# Minibinder variants against a Bacteroidota peptidase C39-like domain-containing protein

Target sequence: MANTDQQVSTSYDVMLEPQPDKLSCWAGSMAMLVGYQRQQSVTPESLAEEVGRSLRTSYDWDMLEDVKDHFGFQDIDLPSNASLYFSPQQWADWLSQYGPLWVTVVGSPSHAIIVKGIQGDLTPEGTTVDILNPWDINTAFDGDEVDFNPPNYGLSYTQSFADFTADFGNLDLADYGSWRVLYLPAN

Starting binder: MSGDEVYLLMFKPKDEEEEELFGDFFFLRIGGPDGELSEEEVKERIEKAKEYLEEHGFRFLRVRKVRLQ

Predicted starting complex, target first:
């Protein structure tokens, strides 16, 4: 007989930092975690200045390693060809153990988001994750066309775990390199 | 439909030039607190966005309903 009444509820107060350029998701997302660690706002601009990098470039693996080493980000150990199909319980354990997480949505060059919380009954459909996306493109309300250079406010939302994990495991959509989950240890 | 729920459309650039400009994915948002759309209007806007982005070098991947926080 299956267990019932399992519940998790973990969420962290992370300040959303919108990316200032289409290519600088790394700066926005990493600034959110550095700000959380320091308990103060860290802007993507200040983060990029600290590491001496342009906000008008996307990351590659060498750049990511340099920024990671500078701030002390750590990888969660994943198998070399793993997907993000880990259970809700596994994600809940990671969030509880490591705090908010930096997560690639796709390989390099890629988009990155912050997972800052998880709540629900530990089934994929009955569990939600709290996400901060450094990029928000606002369309359709004005009706006619997509503005490819709108003001970017970022986006804070919850998403079902089933949908969240489907986005990471659909390898037919892209030729992914390795994908990563990073955290920033407490000082 | 609740005003705090939105549809997040996910697209992929079809070629390397767009990928360099927009990364591996391009996201659009339909709905939200500023827009009071019926379910029928949401469906129409999704289809218009899909058609528009397909014509501009993006392949539609999926749509996700999410809740703004």
């Amino acid at each position: 007989m299956a267990n019932t009444d399992q519940q998790v509820s973990t969420s962290y107060d992370v300040m959303l930092e919108p990316q200032p350029d289409k290519l600088s998701c790394w700066a926005g997302s990493m600034a959110m975690l550095v700000g959380y660690q320091r308990q103060q706002s860290v802007t993507p601009e200040s983060l990029a200045e600290e590491v001496g990098r342009s906000l008008r470039t996307s990351y590659d693996w060498d750049m990511l390693e340099d920024v990671k080493d500078h701030f002390g980000f750590q990888d969660i150990d994943l198998p070399s060809n793993a997907s993000l199909y880990f259970s809700p319980q596994q994600w809940a354990d990671w969030l509880s153990q490591y705090g908010p997480l930096w997560v690639t949505v796709v390989g390099s060059p890629s988009h990155a988001i912050i997972v800052k919380g998880i709540q629900g009954d530990l089934t994929p459909e009955g569990t939600t994750v709290d996400i901060l996306n450094p990029w928000d493109i606002n369309t359709a309300f004005d009706g006619d066309e997509v503005d490819f250079n709108p003001p970017n406010y970022g986006l804070s939302y919850t998403q079902s775990f089933a949908d969240f994990t489907a986005d990471f495991g659909n390898l037919d959509l892209a030729d992914y390199g390795s994908w990563r989950v990073l955290y920033l240890p407490a000082n | 439909m609740s005003g705090d729920e939105v549809y997040l459309l996910m697209f992929k650039p079809k070629d390397e030039e767009e990928e360099e400009l927009f990364g591996d994915f391009f996201f659009l948002r339909i709905g939200g607190p500023d827009g009071e759309l019926s379910e029928e209007e949401v469906k129409e806007r999704i289809e218009k966005a899909k058609e528009y982005l397909e014509e501009h070098g993006f392949r539609f991947l999926r749509v996700r309903k999410v809740r703004l926080q």

All structures here are computed, and each effect on binding is a judgment from a modelled interface, not a measurement.

## The binder's helix and its surroundings

Variant 1, M10K+R45W+L68E, is predicted to reduce target engagement relative to the starting binder. Beforehand, binder L68 rests against target L155, while M10 and R45 only graze the target. The variant cannot be placed reliably, so its contacts are unknown. Putting charges at two hydrophobic strand positions may be costly, but the start remains the current lead.

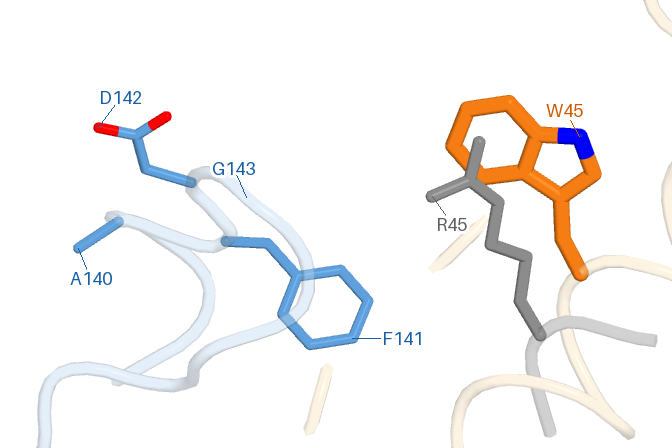
Close-up of R45W near target A140, F141, D142 and G143, with the old side chain gray, the new one orange and target residues blue. The close-ups each come from a single predicted structure, whose polar contacts are dashed; some don't hold up in repeat predictions, and the text doesn't count them.

For variant 2, E20I+L53F+F58Y, the computed change in binding is an increase. In the binder's loop, I20 leans on target L23 and makes a backbone hydrogen bond to target K22, where E20 made little contact. Helix position 53 trades target F148 for F141, and Y58 gives up its predecessor's contact with F148. Binder M10 also reaches target D167, and K12 pairs with target D175. Better nonpolar contact may help, though no edit is isolated. All three carry forward in the current lead.

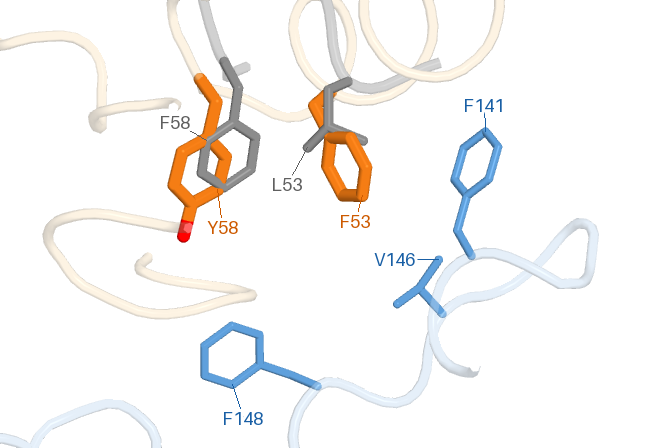
L53F and F58Y with target F141, V146 and F148.

## The loop around binder position 22

When F22P+E55K is introduced in variant 3, the modelled complex is weaker. Binder F22 lay against target V146 and F148, with a backbone hydrogen bond to W135, whereas proline only brushes target L23 and S58. Position 55 stays out of the interface. Proline lacks both an aromatic ring and a backbone NH, making it the likelier cause.

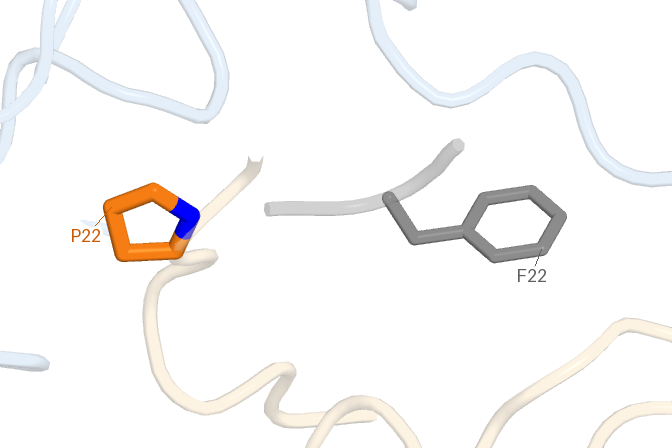
F22P, with the old binder laid onto the new pose and no target residue near enough to draw.

Variant 4, F22P+V66I, is predicted to be detrimental to binding. Binder P22 finds no lasting partner, and I66 keeps target Y157 but loses Q159. Binder F53 and Y58 now contact target F148, apparently without making up the loss. Neither proline variant is kept.

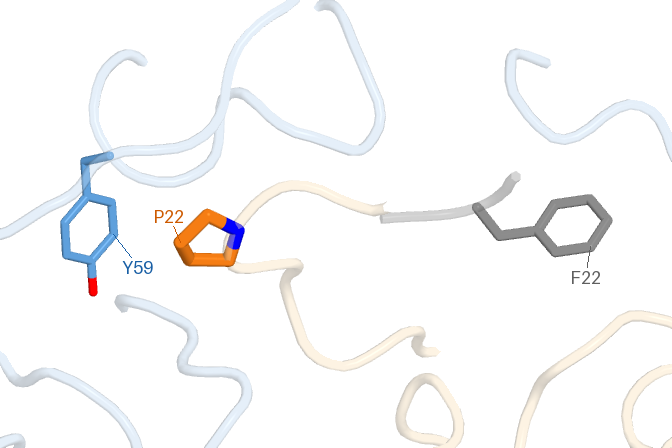
F22P near target Y59, with the old binder overlaid on the new pose.

## The binder's strands

Variant 5, G31H+A49M+R67G, sharply reduces predicted engagement, and no trustworthy docking emerges. In the current lead, binder A49 touches target F141, and R67 pairs backbone to backbone with target T158. Glycine may loosen that strand, or methionine may crowd the helix face; the causes cannot be separated.

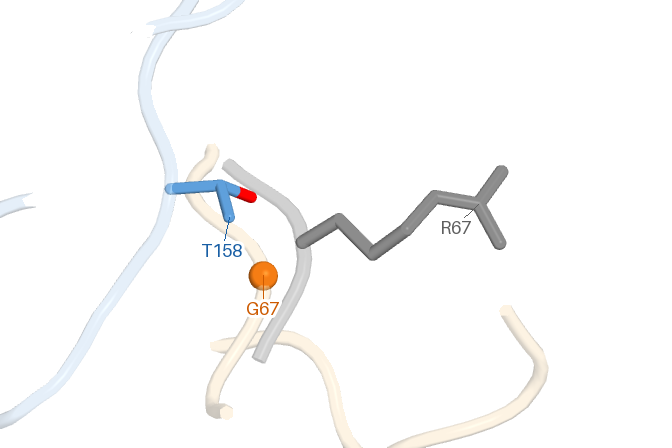
R67G beside target T158.

The computed change in binding for variant 6, I20E+R29P+R67T, is a decrease. Binder E20 loses the contacts with target K22 and L23. P29 still touches target D136 but cannot form arginine's salt bridge, and it leaves N138 and L155. T67 preserves the backbone bond to target T158, so suspicion falls on the other two edits.

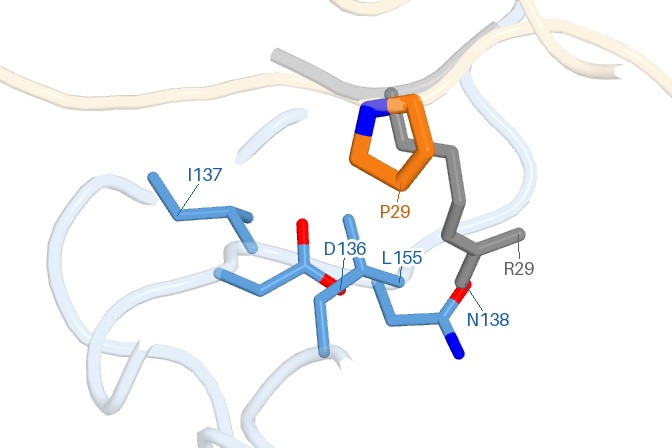
R29P among target D136, I137, N138 and L155.

With L61V+V66I, variant 7, the modelled complex is much weaker. Binder position 61 loses a marginal contact with target L173, and I66 again holds Y157 without Q159. Further away, binder M10 leaves target D167 and F53 leaves F141. The small local changes do not readily explain so large a drop.

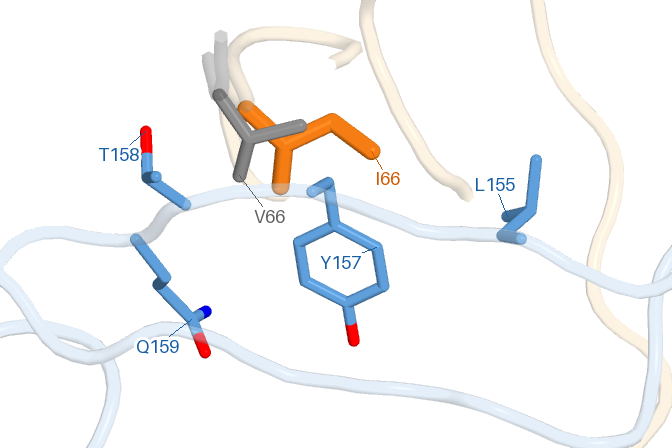
V66I with target L155, Y157, T158 and Q159.

## Aromatic contacts and the target's acidic helix

Variant 8, F22I+G23A+F26H, is expected to harm binding. The binder settles differently, with I22 against target V106 and S110 instead of V146 and F148, and A23 just reaching S110. H26 abandons target I137, which suited the less polar phenylalanine. The two phenyl rings may help hold this segment in place.

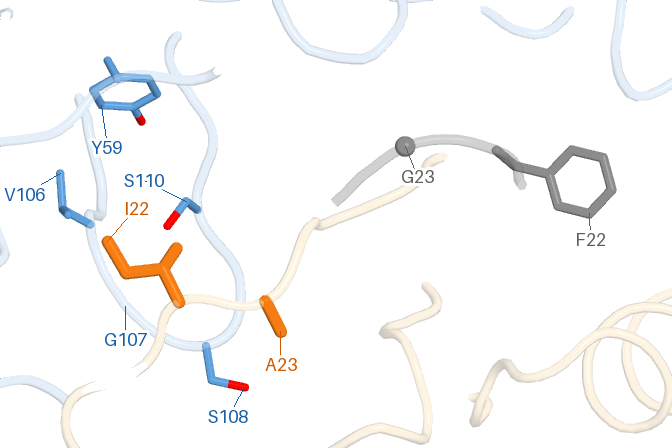
F22I and G23A near target Y59, V106, G107, S108 and S110, with the old binder superposed on the new pose.

Predicted engagement falls steeply in variant 9, P13T+F53W+R67E, which has no dependable bound arrangement. In the current lead, binder P13 meets target P109, F53 meets F141, and R67 bonds to the T158 backbone. Tryptophan's bulk or added negative charge near an acidic target could be responsible, but there are no new contacts to check.

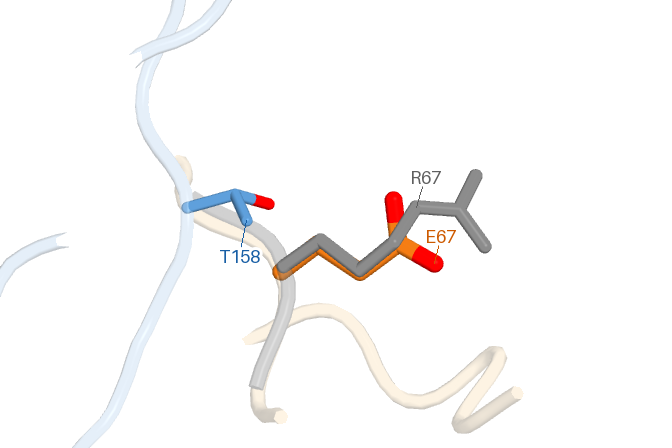
R67E beside target T158.

For variant 10, F22Y+R29K+R64E, computed binding decreases. Binder Y22 holds none of phenylalanine's contacts, despite differing by only a hydroxyl. K29 retains the salt bridge to target D136. E64 hydrogen-bonds to target Q159, but replaces salt bridges to D163 and D167 with a negative charge close to D167, which probably repels.

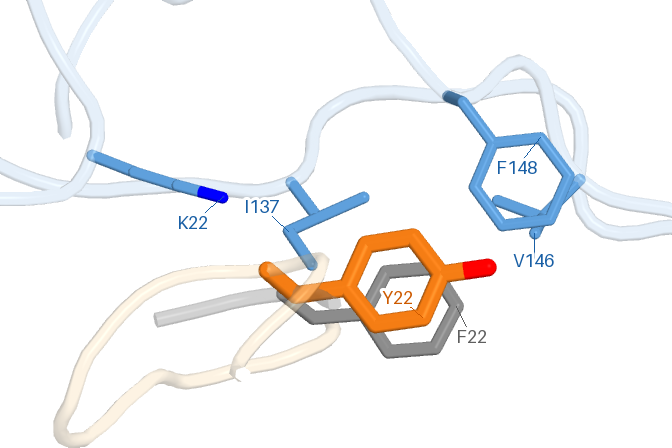
F22Y with target K22, I137, V146 and F148.

When variant 11 introduces R64S+R67T, the modelled complex is tighter. Binder S64 hydrogen-bonds to target Q159 and sits against D163, while T67 keeps the backbone pairing with T158. Arginine's salt bridges at 64 are evidently dispensable. Serine may suit because it reaches Q159 without glutamate's charge, and threonine generally favors strands. Binder D24 and F25 gain contacts with target S110 and V105, respectively, while F22 loses its bond to W135. Both edits enter the current lead.

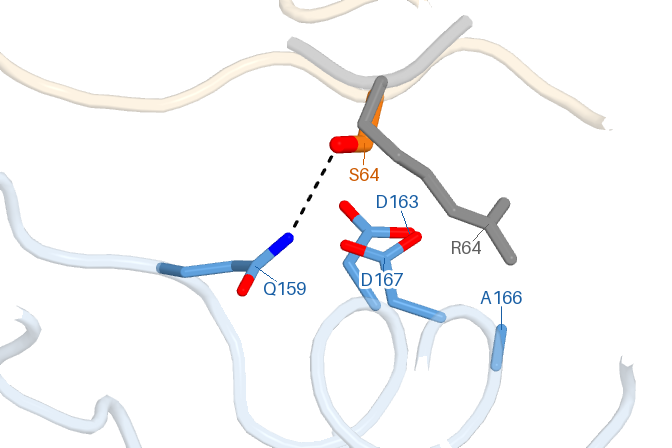
R64S with target Q159, D163, A166 and D167.

Variant 12, F27P+A49V, is predicted to be detrimental. Binder F27 lay against target D167 and F168, whereas P27 only skims H111, N133 and W135, and the binder repositions. V49 keeps target F141 and adds T139. Losing a ring and putting proline into a strand plausibly outweigh that addition, and the variant is dropped.

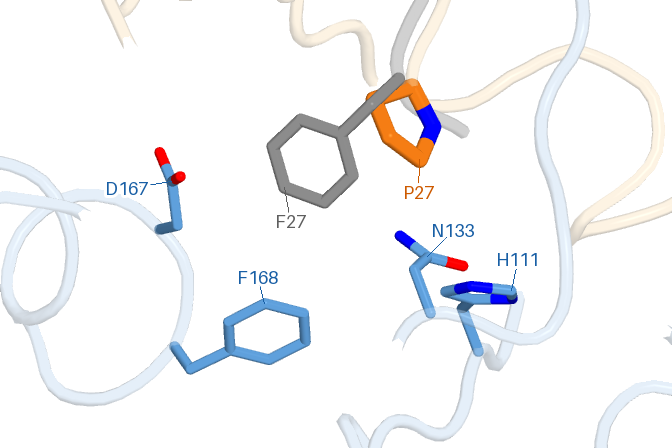
F27P with target H111, N133, D167 and F168.

## The binder's C-terminal strand and neighboring positions

Variant 13, K48I+Q69T, improves predicted engagement. Binder I48 meets target F141 as lysine did, now with a wholly nonpolar side chain, and R45 joins that contact. T69 retains the backbone pairing with target S156 and adds hydrogen bonds to S156 and the Y157 backbone. Its short, hydroxyl-bearing side chain seems well matched to this strand edge. Both edits join the current lead.

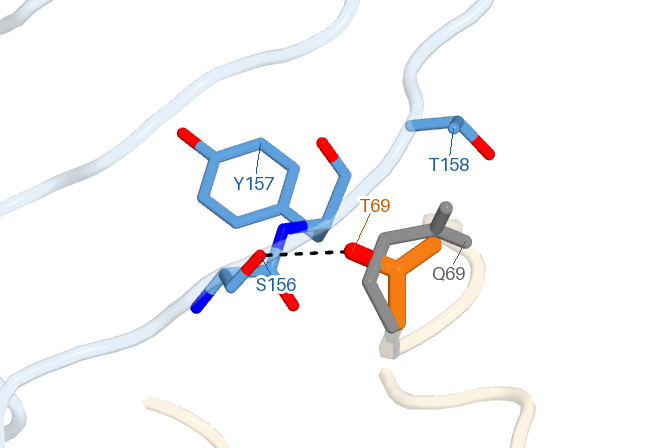
Q69T against target S156, Y157 and T158.

The computed change for variant 14, F22P+T69Q, is a large decrease in binding. Binder P22 loses target F148. Q69 gains a hydrogen bond to target D130 but surrenders threonine's extra bonds to S156 and Y157. Binder I20, D24 and F25 also lose contacts, suggesting a disturbance across the loop.

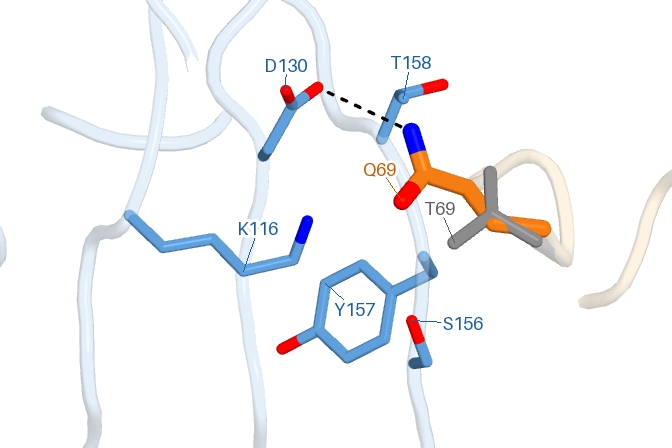
T69Q with target K116, D130, S156, Y157 and T158.

With H56K+V66I, variant 15, the modelled complex is far weaker. Neither residue at binder position 56 engages the target, and I66 keeps both Y157 and Q159, so local contacts offer no explanation. Elsewhere, binder L8, F25 and F27 lose target Y157, F168 and D167, respectively. Every variant containing V66I fares worse, hinting that its extra bulk fits poorly, though it is never tested alone.

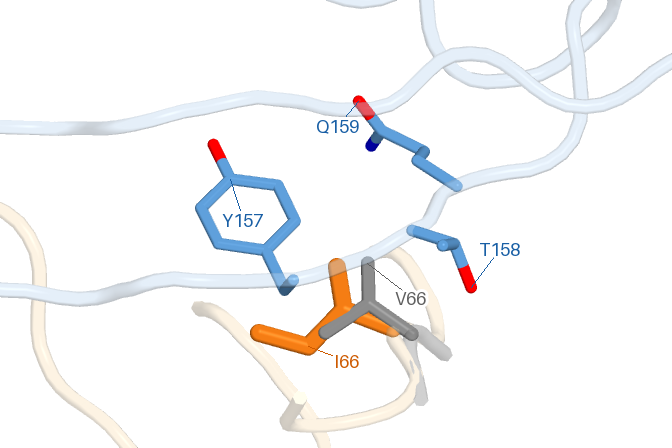
V66I with target Y157, T158 and Q159.

Variant 16, M10H+R62Y, is expected to be strongly detrimental to binding. Binder H10 loses methionine's contacts with target D167 and L171. Y62 lies against target D167, N170 and L171 but cannot replace arginine's salt bridges to D163 and D167. This helix appears to favor a positive partner at 62, with a flexible hydrophobic one at 10.

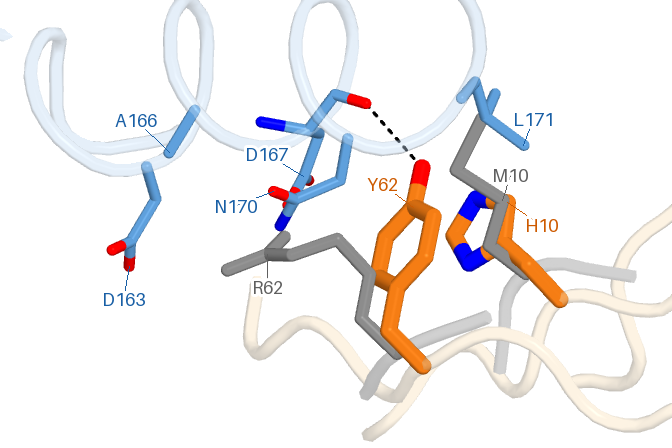
R62Y and M10H with target D163, A166, D167, N170 and L171.

## What the target asks of a binder

The best design is variant 13, carrying E20I+K48I+L53F+F58Y+R64S+R67T+Q69T. Its predicted binding is far better than the start's, and its interface is modelled with confidence.

Final binder: MSGDEVYLLMFKPKDEEEEILFGDFFFLRIGGPDGELSEEEVKERIEIAKEYFEEHGYRFLRVSKVTLT

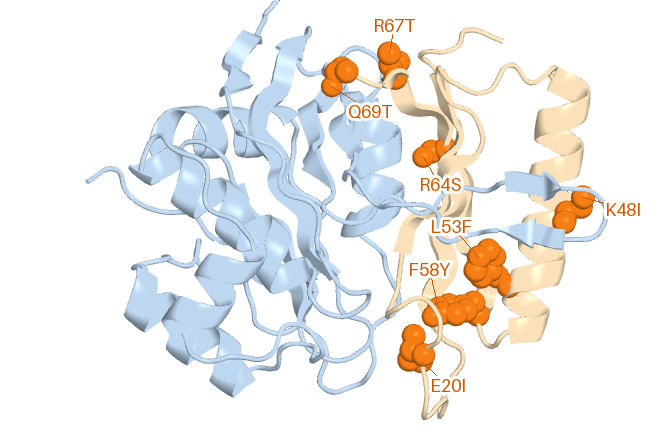
The whole final complex, target pale blue and binder pale orange, with side chains that differ from the start as orange spheres.

The predictions favor a hydrophobic, largely aromatic binder face. F22, Y52 and F53 meet target F148, and I48 meets F141. Binder F26 and L28 cover target I137, while F25, F27 and M10 engage the region around target D167, F168 and L171. In the loop, I20 bonds through its backbone to target K22.

They also favor arginines at binder positions 29 and 62, facing target D136 and the D163/D167 pair, with a small, neutral serine at 64 reaching Q159. Along the target's L155–Q159 strand, the preferred pattern is valine at 66, leucine at 68, and threonines at 67 and 69 for hydrogen-bonded pairing.

The predictions disfavor replacing binder F22, proline at 27 or 29, isoleucine at 66, and acidic residues at 64, 67 or 68. Because edits come in groups, these preferences are inferences, best supported where a position is changed repeatedly, as at 22 and 66.